A lone tryptophan, set among lysines, arginines and methionines near the end of the chain, marks the binding site on the bacterial transcriptional regulatory protein Ros.

Target sequence: MDDYLKEALEIVKAQASVRNMTEEEITSMVKKVAEGIRGISEGAPVVEEGAGPATDPKKAIKEKSVTCLECGKTFKILTKKHLATHGVTADEYRAKYGYKKGTPLVSKSLQRERRTKMKDMKLWEKRKKAK

Starting minibinder, 91 residues: SKPRANMSPGEREREIKRNYKIFKRHFKPFMKEFDKAMDNLDENAEDDDEEEEERMAYKLSQKLGMKFVDKMIDEEGIEPDDVILFMKEVD

Computed backbone of the complex, before any changes:
Amino acid sequence: MDDYLKEALEIVKAQASVRNMTEEEITSMVKKVAEGIRGISEGAPVVEEGAGPATDPKKAIKEKSVTCLECGKTFKILTKKHLATHGVTADEYRAKYGYKKGTPLVSKSLQRERRTKMKDMKLWEKRKKAK
Amino acid sequence: SKPRANMSPGEREREIKRNYKIFKRHFKPFMKEFDKAMDNLDENAEDDDEEEEERMAYKLSQKLGMKFVDKMIDEEGIEPDDVILFMKEVD
């Protein structure tokens, strides 16, 4: 099943349910939406006109987000489950885009927040040293 | 070692510096293992529920942090109050 066409049809269906659309409008909208989805899914040519803010692998891992270079979506954590939808493992993704082996695919702030939270935990209260 | 109550301010300062050096030596490899454990947890997330992931990360952080603190106190002999201070002060 062509997932791009299916997604495009769902968007058009929502528009048609809100207003009347001519056959020409429906056809045009489906083509435009499907083309947009296909371009994202197929991994547009290396040099794209807009050079999206996340096309550079070095800039995809940002302070508050991680951008998936396969689809352009942003996350806090780029999981194995998400990458599997593109047919790659996390290690294959790292190799494909030039990341070092074991590079964290998470936002930079999340790593620091976890370190800070651990350091701010009242771990000593968990040591029940009654005297 | 000398009881803390019997130390001069200078002796206390030297002991703290010595123990902080020991603490930092163990803290660096601990943080590498902590980061690795967090990364493994994140990569294996099965759903999009950020609350569940955060809850699991908190529990794992607590477990790992407790293990490190226990090691510093029980194995390295650093006083609990100093370990608490060092945890807050370490970069």
């Amino acid at each position: 099943m062509d997932d791009y066409l299916k997604e495009a049809l769902e968007i058009v269906k929502a528009q048609a349910s809100v207003r009347n659309m001519t056959e020409e409008e429906i056809t045009s909208m489906v083509k435009k939406v499907a083309e947009g989805i296909r371009g994202i899914s197929e991994g547009a040519p290396v040099v794209e006109e807009g050079a999206g803010p996340a096309t550079d692998p070095k800039k995809a891992i940002k302070e508050k987000s991680v951008t998936c270079l396969e689809c352009g979506k942003t996350f806090k954590i780029l999981t194995k489950k998400h990458l599997a939808t593109h047919g790659v493992t996390a290690d294959e993704y790292r190799a494909k885009y030039g990341y070092k082996k074991g590079t964290p695919l998470v936002s930079k702030s999340l790593q620091r927040e976890r370190r800070t939270k651990m350091k701010d935990m009242k771990l000593w209260e968990k040591r029940k040293k009654a005297k | 070692s000398k009881p803390r109550a019997n130390m001069s301010p200078g002796e206390r300062e030297r002991e703290i510096k010595r123990n902080y050096k020991i603490f930092k030596r163990h803290f660096k490899p601990f943080m590498k293992e902590f980061d690795k454990a967090m990364d493994n947890l994140d990569e294996n997330a099965e759903d999009d529920d950020e609350e569940e992931e955060e809850r699991m990360a908190y529990k794992l952080s607590q477990k790992l942090g407790m293990k490190f603190v226990d090691k510093m106190i029980d194995e390295e002999g650093i006083e609990p109050d100093d370990v608490i201070l060092f945890m807050k002060e370490v970069d």

All structures here are computed, not measured, as is every verdict on whether a swap strengthens, weakens or maintains binding.

In the starting model, binder helix 1 lies against the target's R114, R115 and M118 and reaches its loop residues I77 and P104. Helix 2 covers the target's M121, L123 and R127, and helix 3 meets the tryptophan, W124. Each round alters the binder and is compared with the parent sequence, the best design up to that point.

Round 1 is I84->G, in helix 3, where the isoleucine rests against the target's W124. The swap is predicted to be helpful and enters the parent sequence. Glycine hardly reaches the tryptophan, but the binder's V69 now meets it, while binder P80 settles on target R127 and binder D81 forms a salt bridge with target K128. Binder M31 and M87 lose contact with target M118. Removing the side chain may let neighbouring residues fit more closely around the end of the target helix.

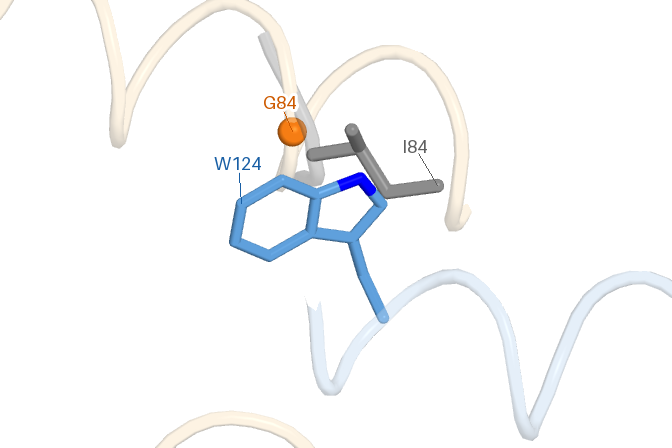
I84->G beside target W124, with the old side chain in gray, the new residue in orange and target residues in blue. Throughout, dashed lines are the polar contacts of just the one model drawn; the text counts only contacts that most of the models share.

Round 2 combines E43->D/E53->I. In helix 1, E43 has a salt bridge to target R94 and a backbone hydrogen bond to target K80; in helix 2, E53 only grazes target R114. The predicted effect is positive, and both swaps are carried forward. D43 keeps the salt bridge and touches target A90, despite the nearby negative charge of target D91, while I53 lies against target I77. The shorter acid or the new hydrophobic contact could be responsible, but neither is tested alone.

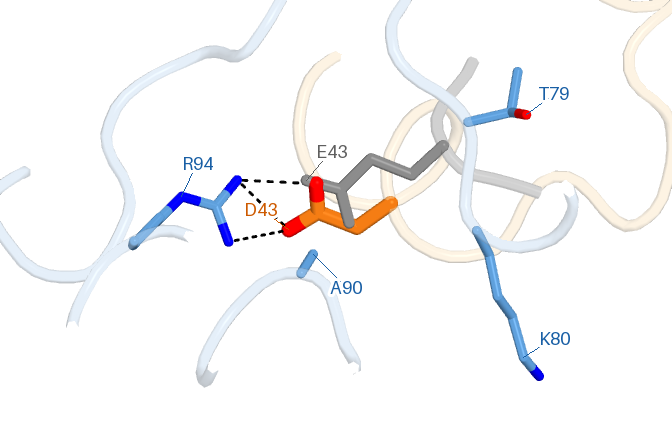
E43->D with target T79, K80, A90 and R94.

Round 3 makes D42->W in helix 1, where the aspartate touches target I77 and pairs with target R114. This is predicted to be very harmful, and the parent sequence stands. Tryptophan still reaches I77 but cannot form the salt bridge, and binder residues D43, E50 and I53 lose packing contacts. Binder D39 picks up R114, evidently without making up the loss. The likely cause is lost charge pairing together with bulk that displaces neighbours.

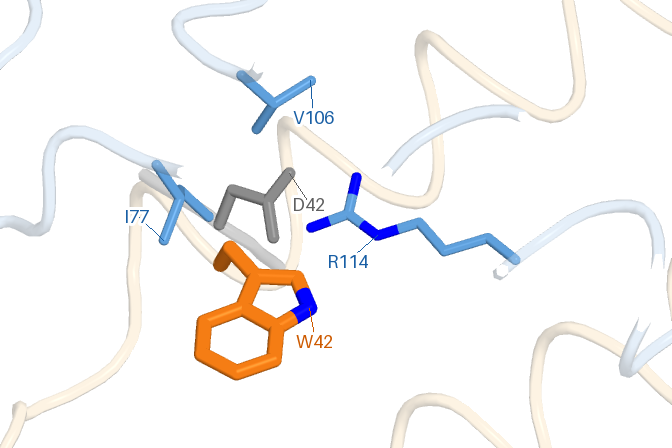
D42->W with target I77, V106 and R114.

Round 4 tries F34->Y on a helix 1 ring that lies across the target's R114, R115 and M118. The swap is predicted to be harmless, but with no gain it is not kept. Tyrosine stays on R115 and M118 and hydrogen-bonds to the backbone of R114. That bond may only repay the cost of taking the hydroxyl out of water.

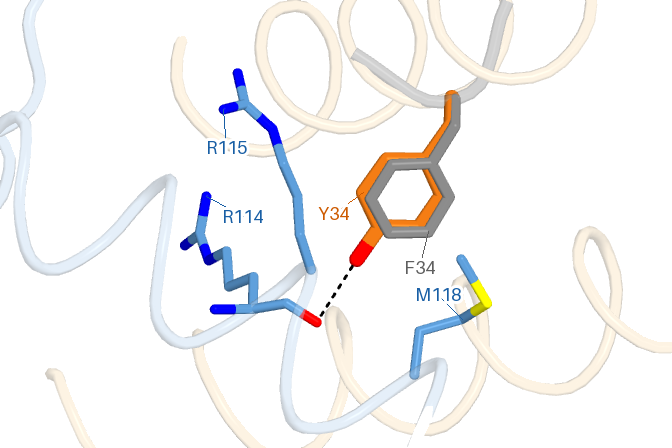
F34->Y with target R114, R115 and M118.

Round 5 is G65->Y, at a helix 2 glycine with only marginal contact to target M118 and L123. The predicted effect is neutral, so glycine stays. The ring spreads over the target's M118, K119, M121 and L123. There is apparently room for it, though the contacts do not explain why the extra packing earns nothing.

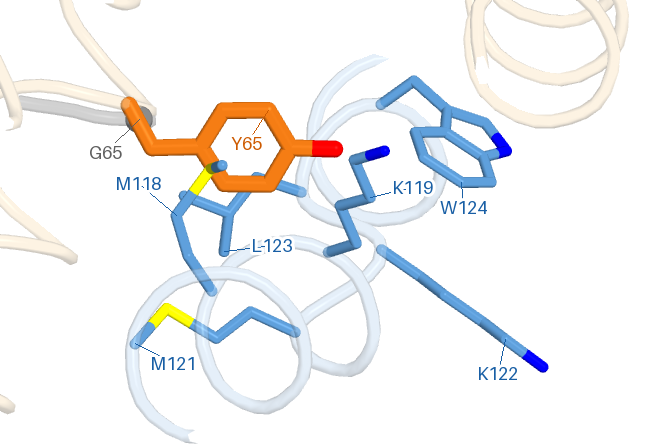
G65->Y with target M118, K119, M121 and L123.

Round 6 pairs D74->K/P80->E. Both old residues engage target R127, D74 from helix 2 through a salt bridge and P80 from helix 3 through packing. Together the swaps are predicted to be harmless, and neither is retained. K74 puts a positive charge near the arginine, whereas E80 pairs with it and touches target K128. One salt bridge may replace the other, or the original may matter little.

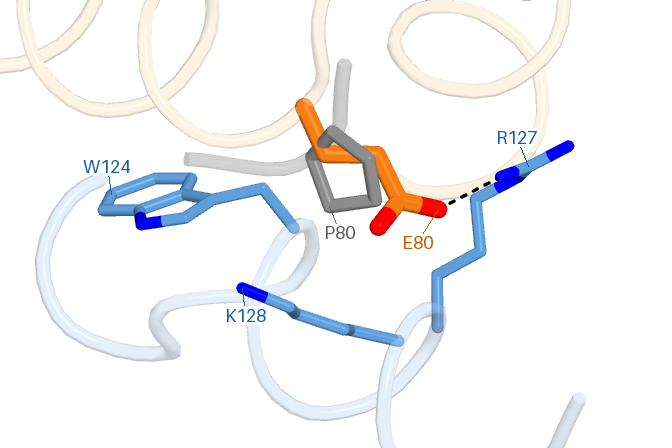
P80->E with target W124, R127 and K128.

Round 7 brings D39->V to helix 1, where the aspartate sits against target P104. The predicted effect is strongly positive, and valine joins the parent sequence. It keeps the proline contact and extends to target G102. A carboxylate is costly to shield from water when it has no charged partner, so a small hydrophobic side chain probably suits this uncharged piece of loop much better.

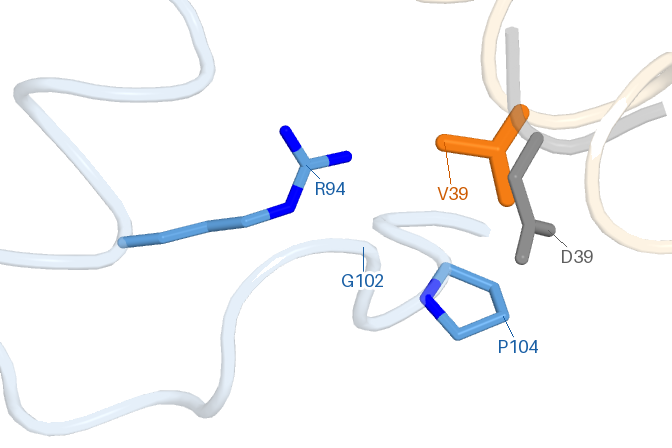
D39->V with target R94, G102 and P104.

Round 8 tests P9->K/D74->E. P9, in helix 1, has no lasting contact with the target, and D74 pairs with target R127. The combination is predicted to be harmless and is set aside. Neither new residue holds a stable contact, so the salt bridge is lost even though glutamate preserves the charge. This suggests that the bridge contributes little.

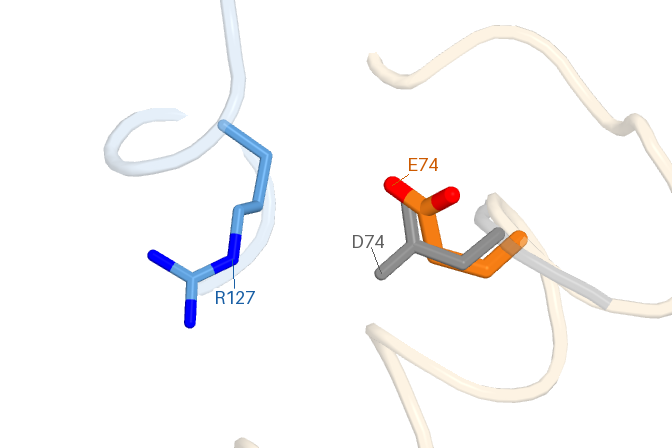
D74->E with target R127.

Round 9 changes that position alone with D74->S, again replacing the acid paired with target R127. The predicted effect is neutral, and the parent sequence is unchanged. Serine makes no persistent target contact. With no second swap to compensate, the bridge looks dispensable, perhaps because binder D70 also pairs with that arginine.

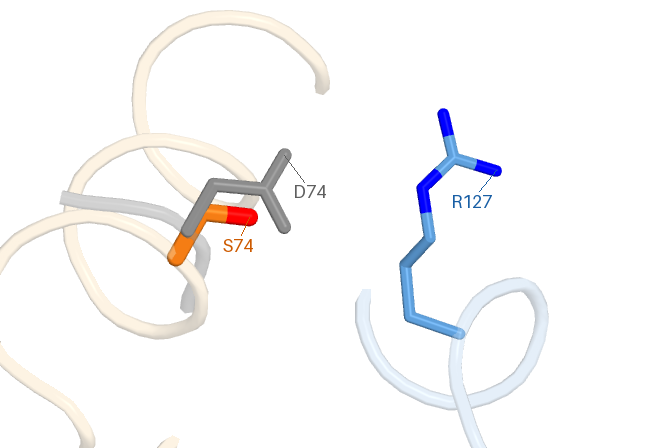
D74->S with target R127.

Round 10 is M66->D, in helix 2, where methionine lies against target L123 and R127. It is predicted to be harmless and is not adopted. Aspartate still touches L123 and gains a salt bridge to target K126, while the bridge between binder E46 and target K80 disappears. Gains and losses plausibly cancel.

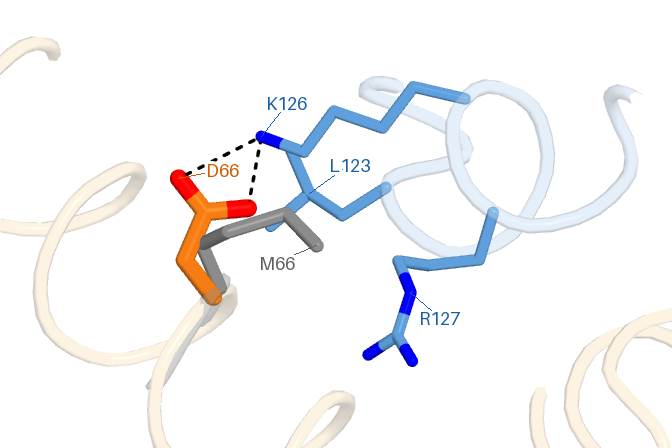
M66->D with target L123, K126 and R127.

In round 11, E54->F replaces a helix 2 glutamate that touches target L110 and pairs with target R114. Predicted binding holds level, and glutamate remains. The phenyl ring contacts the target's K76, I77 and L110, so broader packing may offset the missing salt bridge.

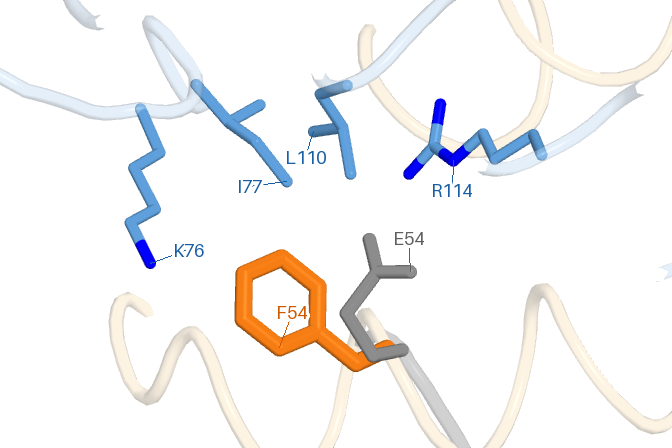
E54->F with target K76, I77, L110 and R114.

Round 12 makes E46->A in the loop after helix 1, where glutamate forms a salt bridge with target K80. The swap is predicted to be harmless and goes no further. Alanine just brushes target K81, which now pairs with binder D48. This acidic loop seems able to meet the target's lysines in more than one way.

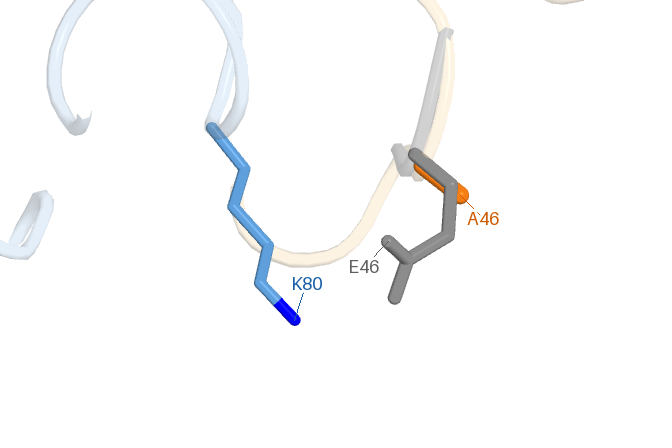
E46->A with target K80.

Round 13 tries Q62->W at a helix 2 glutamine resting on target M121. The predicted effect is neutral, leaving the parent sequence as it is. Tryptophan covers the target's M121, L123 and K126. As at binder position 65, a larger footprint here brings no benefit, for reasons the contacts do not reveal.

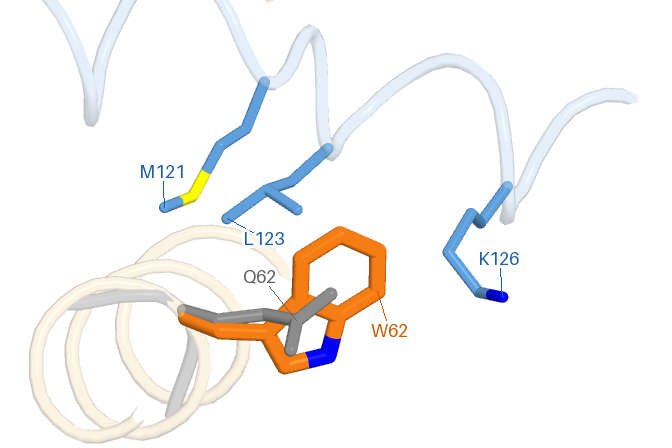
Q62->W with target M121, L123 and K126.

Round 14 is P80->Q, at the helix 3 proline that now leans on target R127 and K128. This is predicted to be harmless, and proline is kept. Glutamine lies against target W124 and hydrogen-bonds to its backbone, but binder V83 leaves that tryptophan and binder D81 loses its bridge to K128. It looks like an even exchange.

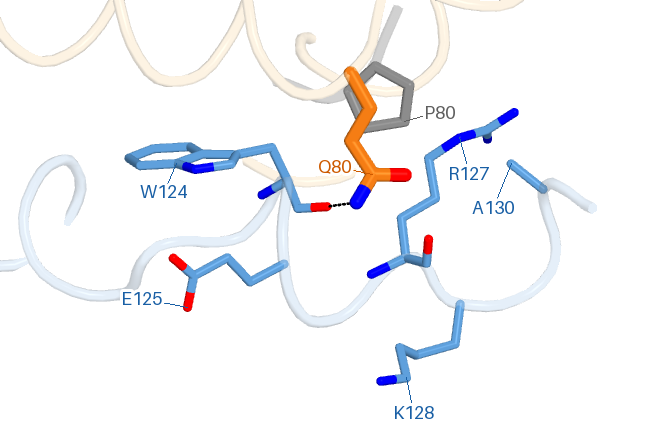
P80->Q with target W124, R127 and K128.

Round 15 repeats F34->Y in a parent sequence that now carries V39, with the phenylalanine still spanning target R114, R115 and M118. Again the predicted effect is neutral, and the swap is dropped. Tyrosine bonds to the R114 backbone and stays against M118. Seen in two backgrounds, the result suggests that either aromatic ring serves.

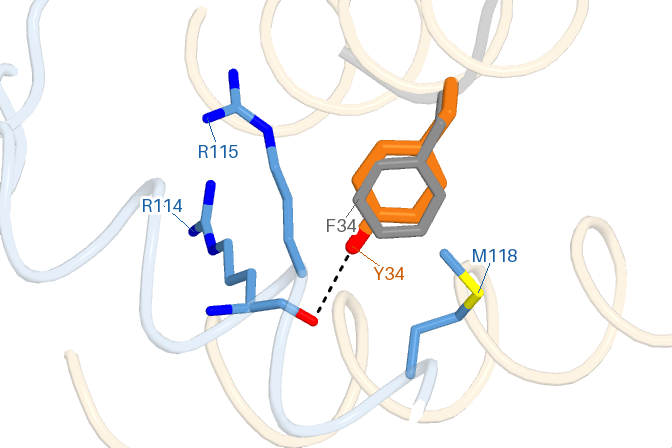
F34->Y beside target R114, R115 and M118.

Round 16 joins A45->Y/D74->W. The loop alanine skims target K80 and K81, and the aspartate pairs with target R127. The pair is predicted to be harmless and is not carried forward. Y45 scarcely reaches K80 and W74 scarcely reaches R127, while binder D47 gains a salt bridge to K81. Both rings probably sit too far out to matter.

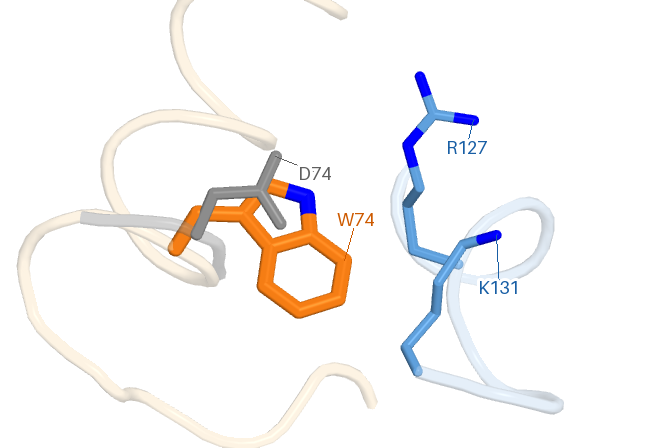
D74->W with target R127 and K131.

The best design overall is the parent sequence from round 7, carrying D39->V/E43->D/E53->I/I84->G. It is predicted to bind far better than the start, and its interface is modelled with confidence.

Final sequence: SKPRANMSPGEREREIKRNYKIFKRHFKPFMKEFDKAMVNLDDNAEDDDEEEIERMAYKLSQKLGMKFVDKMIDEEGIEPDDVGLFMKEVD

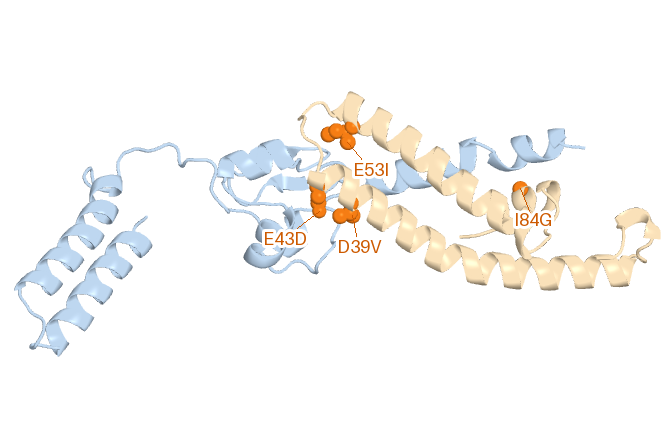
The final complex, with the target in pale blue, the binder in pale orange and side chains that differ from the start as orange spheres.

Against this target, the predictions favor acids placed to meet particular arginines, with compact hydrophobic side chains on the nonpolar parts of the loops. The clearest preferences in the binder are valine at 39, against target G102 and P104, and aspartate at 42, paired with target R114. Glycine is favored over isoleucine at 84, beside target W124. Aspartate at 43 and isoleucine at 53, facing target R94 and I77, are supported only as a pair. An aromatic ring at 34 covers target M118, and binder D35 and D70 pair with target R115 and R127, although these two acids are never varied.

The models argue against a bulky, uncharged replacement at binder position 42 and against an acid at 39. They show no reward for large rings at 54, 62 or 65, and they tolerate the swaps tried at 46, 66, 74 and 80, so an added contact alone is a poor guide to better predicted binding.